Side-chain choices for a minibinder against a DUF503 protein

A phenylalanine on a loop marks this site on a bacterial DUF503 domain-containing protein, alongside strand residues and an acidic stretch of helix. The binder is a helical miniprotein of 65 residues, and each candidate is compared with the best design so far. All structures and binding effects here are predicted by computation, not measured.

Target sequence: MVVGTLKVEFLLFDNRSLKGKRKVVRSMVDKVKSKFNAAVAEVGANDKWQKIELGISTVGNDRRHVDSSLNHILDFLESLCLAQIVNTEIDIISM

Starting binder sequence: QSPREYVEELKKVIRRAERKPPNKAQREQFLKAIRYGKELAKDDPELLREAEEIERKLEEIARNQ

Predicted structure:
């Protein structure tokens, strides 16, 4: 069994409230869930209104397939243009 | 989030843009983020220069597309 995780950090330009941030986070989560078979959640920066940390996970039986799936999700998030990507981390775990 | 912290995040965005150049929509959003960073830095000349350098790098990337 192979588990892949993707953590993406975003800079929210122009956001001036935690309420506005929550709308953007909800949109990202909903759009990823509607297109991909993955678990998605905000995993940090909860008290920061200009930063989003999303955590994404998926499972498979092949490391290259899981890595490819996570990169497709990342490309999709980037294409949404909802915030600026600052950093990404992919981890692939065989268990 | 302090003005220094915000400009440091912009530096991460520009380093990513050097590896993967943004499209027009992404560039326009990044320009807005940089302008906000310049406003945050208006009373700190060194930080303002750093934000202006990020803007120049983005313009250069766009010209090379």
């Amino acid at each position: 069994m192979v588990v892949g995780t993707l953590k993406v950090e975003f800079l929210l330009f122009d956001n001036r409230s935690l309420k506005g941030k929550r709308k953007v986070v909800r949109s990202m989560v909903d759009k990823v869930k509607s297109k991909f078979n993955a678990a998605v959640a905000e995993v940090g920066a909860n008290d920061k209104w200009q930063k989003i940390e999303l955590g994404i996970s998926t499972v498979g039986n092949d490391r290259r397939h899981v890595d490819s799936s996570l990169n497709h999700i990342l490309d999709f998030l980037e294409s949404l243009c909802l915030a600026q990507i600052v950093n990404t981390e992919i981890d692939i775990i065989s268990m | 989030q302090s003005p220094r912290e915000y400009v440091e995040e912009l530096k991460k965005v520009i380093r990513r843009a050097e590896r993967k150049p943004p499209n027009k929509a992404q560039r326009e959003q990044f320009l807005k983020a940089i302008r906000y960073g310049k406003e945050l830095a208006k009373d700190d000349p060194e930080l303002l220069r750093e934000a202006e350098e990020i803007e120049r790098k983005l313009e250069e990337i766009a010209r090379n597309q």

1. Q: What does A33→T do to predicted affinity? A: It raises it, and the substitution is kept. On binder helix 2, alanine touches target F13, whereas threonine meets target L11. The larger, branched side chain may fill this space better. Elsewhere, binder E9 gains a salt bridge to target K51, while binder K20 and Q26 lose some packing.

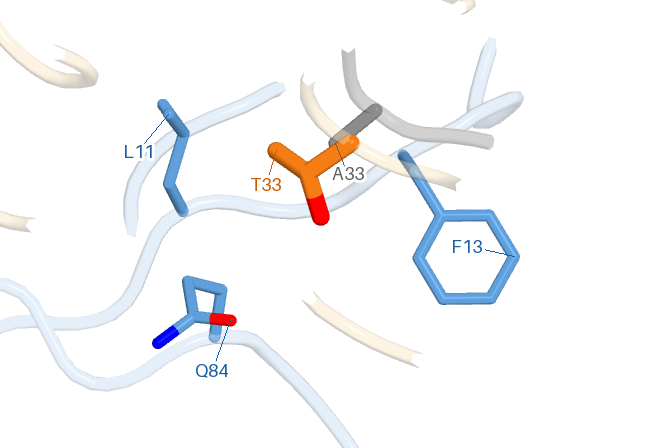
A33→T near target L11, F13 and Q84, with the old side chain gray, the new one orange and target residues blue. Dashes in these pictures mark polar contacts in a single prediction; a bond that most other predictions lack is treated as absent in the text.

2. Q: Would dropping E9→Y mean missing a better predicted binder? A: No, modelled binding declines sharply. The glutamate on binder helix 1 lies against target L11 and V86 and pairs with target K51, despite the target's own E9 nearby. With tyrosine, the binder cannot be placed reliably, so lost charge and added bulk are only possible explanations.

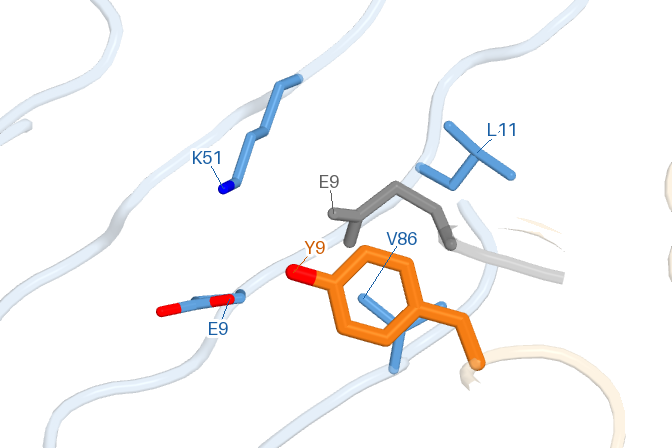
Binder E9→Y beside target E9, L11, K51 and V86.

3. Q: How does Y36→R affect computed binding strength? A: It falls steeply. The tyrosine on binder helix 2 rests against target F13 and D14 and hydrogen-bonds to target Q50. Arginine gives up these contacts and sits near target R16, where the like charges probably repel.

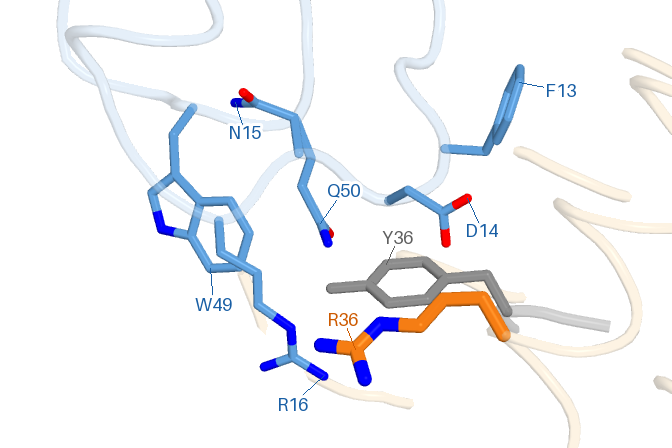
Y36→R with target F13, D14, R16 and Q50.

4. Q: What do E9→N and L10→W together do to affinity? A: They are predicted to reduce it greatly, and no dependable bound arrangement emerges. Asparagine lacks the charge to pair with target K51, and tryptophan may crowd a spot where binder L10 only grazes target L11. Neither can be blamed alone.

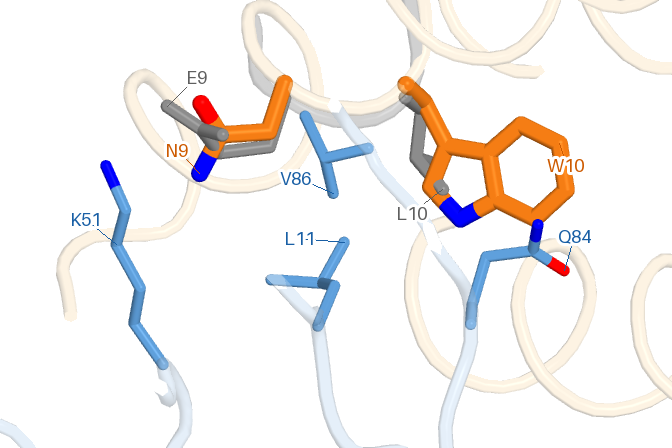
E9→N and L10→W laid onto the earlier design's pose, near target L11, K51, Q84 and V86.

5. Q: Would skipping V13→A mean missing a gain? A: Yes, predicted binding is far stronger, so it carries forward. Valine on binder helix 1 touches target Q84 and V86, while alanine keeps only the V86 contact. No new contact explains the gain, though a smaller side chain may let the helix settle more comfortably against the strand.

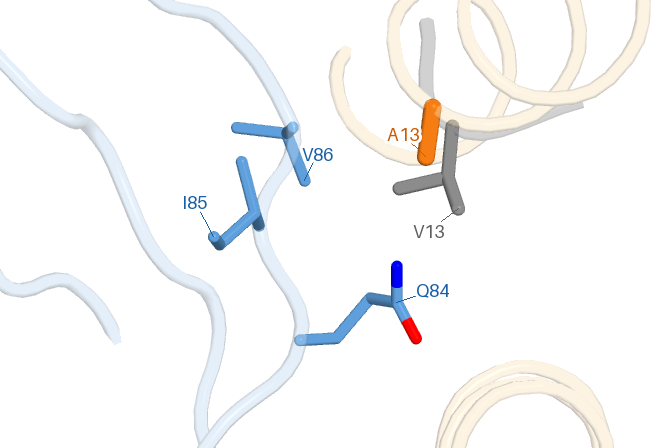
V13→A facing target Q84, I85 and V86.

6. Q: What is the impact of Y36→L? A: Expected binding strength decreases. Leucine still reaches target F13 but loses target D14 and Q50, including the hydrogen bond, and the contacts of binder Q29 and T33 shift. A broad aromatic ring seems to cover this loop surface better.

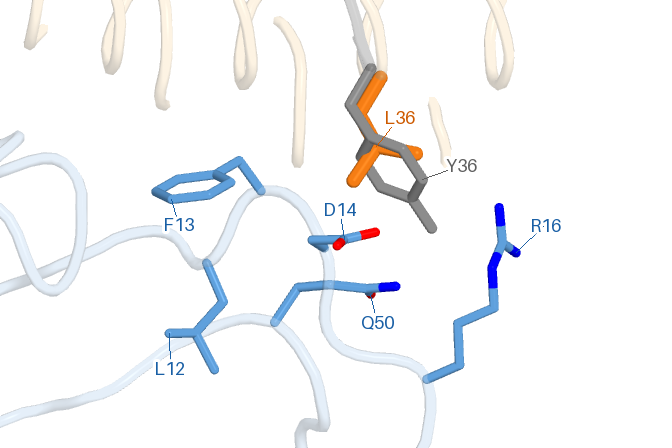
Y36→L near target F13, D14 and Q50.

7. Q: What does reverting with T33→A do to modelled affinity? A: It reduces it. Binder residue 33 keeps its contact with target Q84 but trades target L11 for F13. This agrees with candidate 1 and suggests that threonine's reach to the strand leucine matters.

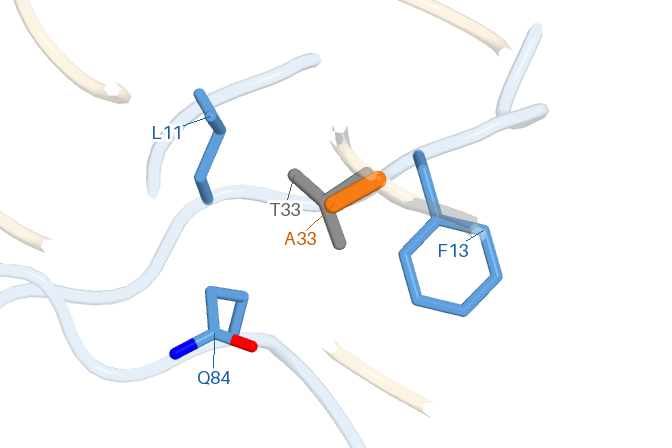
T33→A beside target L11, F13 and Q84.

8. Q: If I leave out Q29→R, do I miss a better predicted binder? A: No, it fares about the same, and glutamine stays. Both residues, on binder helix 2, hydrogen-bond to the backbone of target C81 and touch target A83. The longer arginine adds packing against target C81 and L82, to no evident benefit.

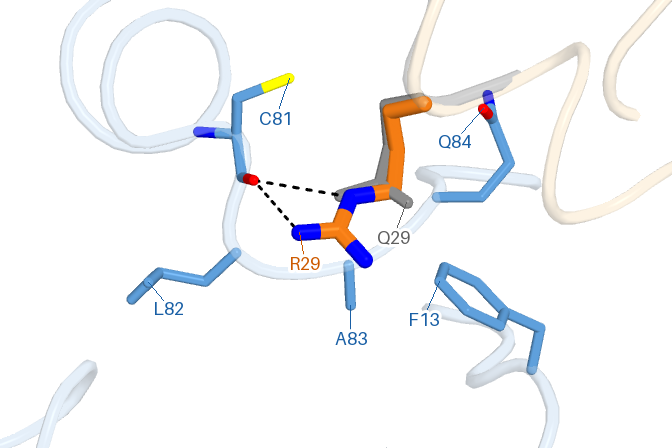
Q29→R along target C81, L82 and A83.

9. Q: How do Q1→M and Q29→Y affect computed binding strength? A: It increases, and both are kept. At the binder's N-terminus, methionine settles against target L11 and K51, which glutamine only brushed. Tyrosine spreads across target F13 and C81 through Q84, with a hydrogen bond to the backbone of L82 instead of C81. The added packing may outweigh hydrogen bonds lost by binder Y6 and F30, but neither substitution can take the credit alone.

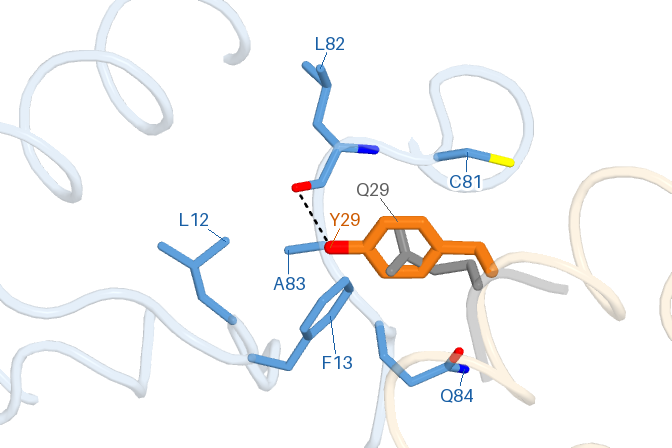
Q29→Y with target F13 and C81 through Q84.

10. Q: What does F30→Y do to predicted affinity? A: It lowers it. Either ring on binder helix 2 leans on target Q84, so the local contacts offer little explanation. Elsewhere, binder A13 now touches target Q84 and binder E9 loses its salt bridge to target K51, suggesting that the hydroxyl shifts the fit.

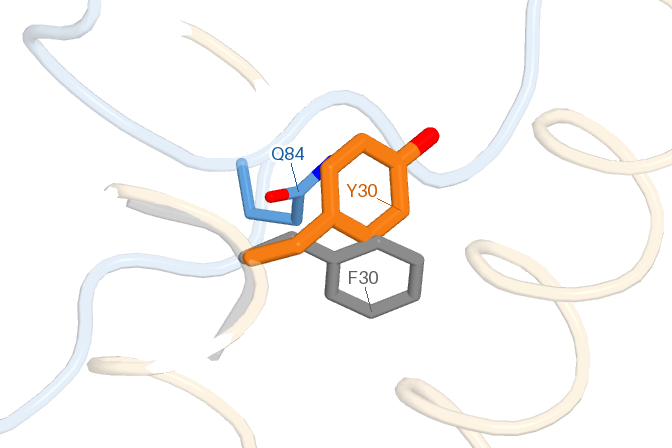
F30→Y next to target Q84.

11. Q: Would dropping the pair Y6→F and Y36→W cost an improvement? A: No, modelled binding is about level, and the pair is not adopted. Binder residue 6 still contacts target L11 and F13, and binder residue 36 still contacts target F13 and D14, though binder Q26 leaves target E78. Other aromatic rings apparently serve similarly, at least in combination.

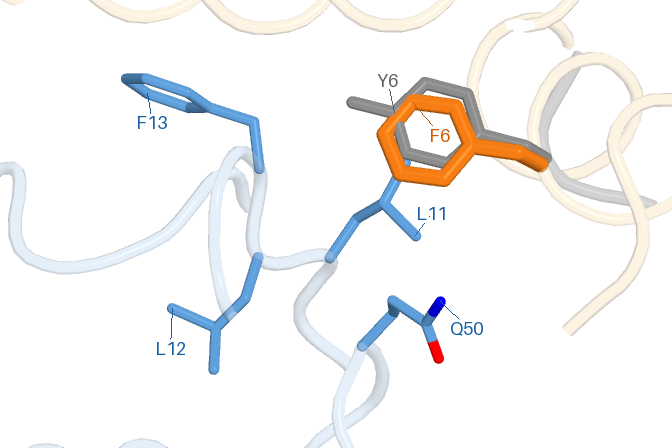
Y6→F near target L11, L12, F13 and Q50.

12. Q: What is the impact of K12→L with A13→E? A: Predicted binding strength drops sharply, leaving no trustworthy model of the complex. Both original binder residues touch target V86. Leucine removes a positive charge near target K51, but glutamate brings bulk and charge to a nonpolar contact. That mismatch is a plausible cause, though it is not tested separately.

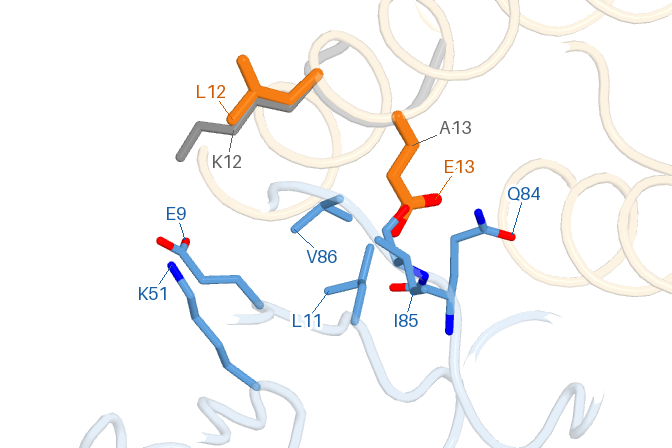
K12→L and A13→E laid onto the earlier design's pose, near target K51, Q84 and V86.

13. Q: What does Y29→L do to expected affinity? A: It leaves it much the same, so tyrosine stays. Leucine keeps target F13, C81, A83 and Q84 but loses the packing and hydrogen bond at target L82. New hydrogen bonds from binder M1 to target Q50 and from binder Y6 to target L12 may compensate.

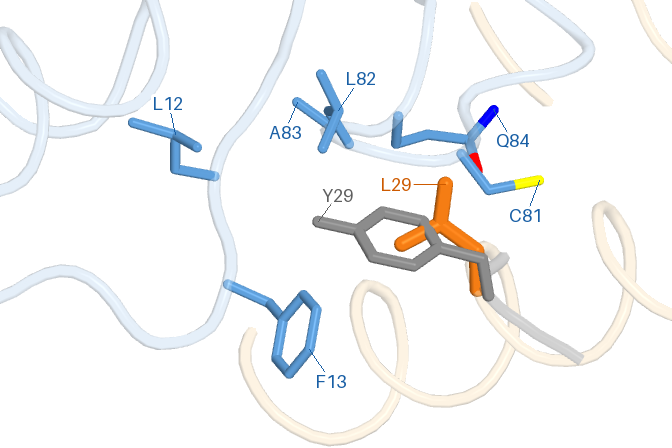
Y29→L beside target F13 and C81 through Q84.

14. Q: Would omitting Y29→L combined with R49→K mean missing a gain? A: No, computed binding hardly moves, and neither is kept. Leucine again covers target F13, C81 and A83. Position 49, on binder helix 3, makes no lasting target contact with either basic residue, which probably explains its lack of effect.

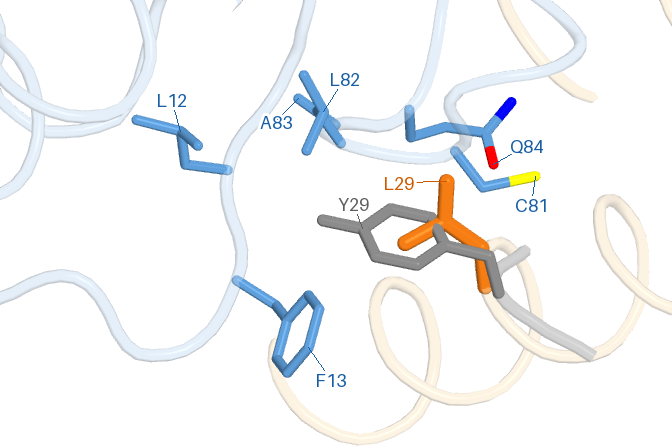
Y29→L with target F13, C81 and A83.

15. Q: How does Y29→F affect predicted binding strength? A: It is essentially unaffected, and tyrosine remains. Phenylalanine touches the same target residues but cannot hydrogen-bond to the backbone of target L82. The hydroxyl therefore looks dispensable, in line with the leucine candidates.

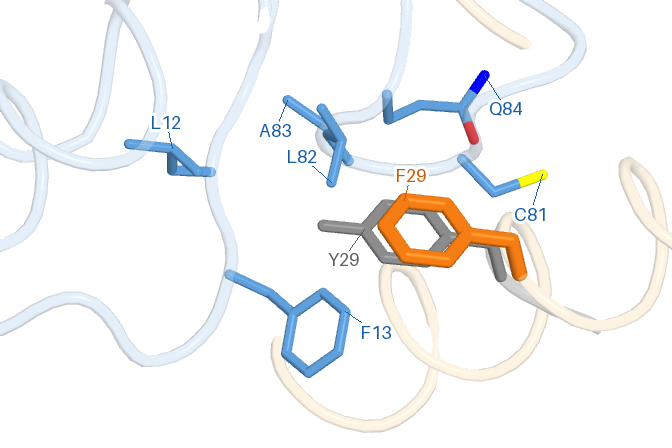
Y29→F near target F13, L82 and Q84.

16. Q: What do A13→L and F30→I do to modelled affinity? A: They reduce it greatly. Leucine touches target Q84 as well as V86, as valine did, and isoleucine keeps the contact with target Q84. Binder L10 loses target L11, and binder Y29 loses its packing against target L82. Bulk at binder position 13 may wedge the surfaces apart, although losing the ring at 30 could also contribute.

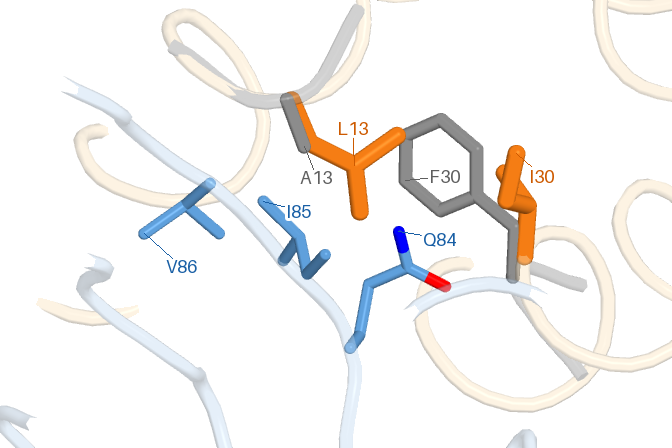
A13→L and F30→I facing target Q84, I85 and V86.

17. Q: If I set Y6→G aside, do I miss a better predicted binder? A: No, computed binding declines. Tyrosine on binder helix 1 covers target L11 and F13, while glycine scarcely reaches F13 and tends to destabilize helices. Binder M1 and L10 replace Y29 and K32 against target F13, and binder K32 gains a salt bridge to target D14, apparently without making up for the ring.

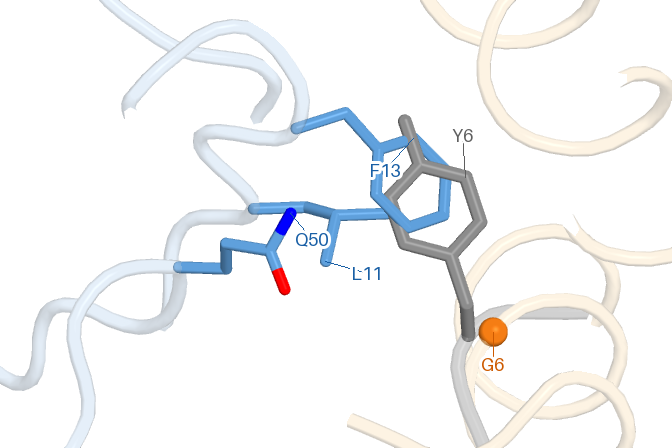
Y6→G beside target L11, F13 and Q50.

18. Q: What is the impact of binder R16→L? A: Expected binding strength is about unchanged, so arginine stays. This helix 1 residue keeps its contact with target I85 and exchanges a salt bridge to target E78 for packing against target V86 and N87. The trade appears roughly even.

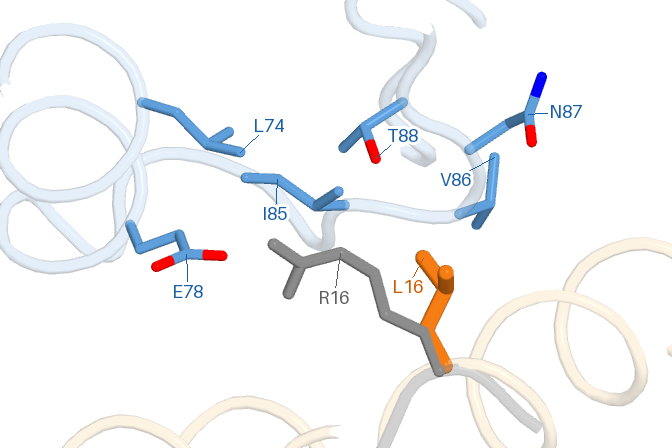
Binder R16→L near target E78, I85, V86 and N87.

The best design overall is candidate 9, which carries Q1→M, V13→A, Q29→Y and A33→T. It is predicted to bind far better than the start, with a confidently modelled interface.

Final binder sequence: MSPREYVEELKKAIRRAERKPPNKAQREYFLKTIRYGKELAKDDPELLREAEEIERKLEEIARNQ

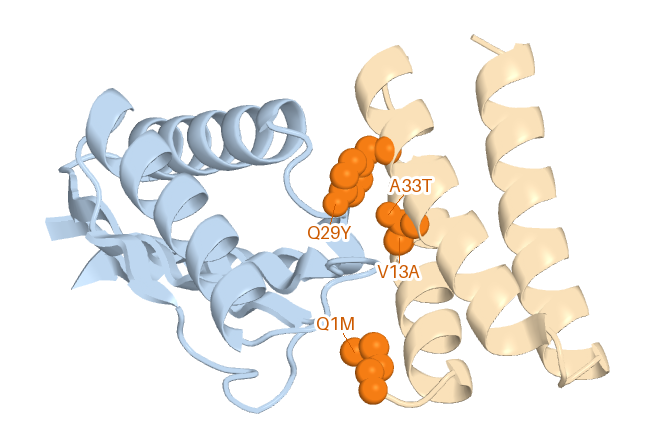
The final complex, with the target pale blue, the binder pale orange and side chains that differ from the start as orange spheres.

The predictions favor a binder whose first two helices cover target L11, F13 and the stretch from C81 to V86. On the binder, they prefer aromatic rings at 6 and 36, a small alanine at 13, threonine over alanine at 33, and phenylalanine at 30. Methionine at 1 and tyrosine at 29 help as a pair, and phenylalanine or leucine serves about as well at 29. Among the charges, binder E9 pairs with target K51 and binder K20 with target D75 and E78, while binder position 16 accepts either arginine or leucine.

On the same evidence, the binder should avoid glycine at 6, tyrosine at 9 or 30, and leucine or arginine at 36. Larger residues at 13 also look unfavorable, though only valine is compared with alanine on its own.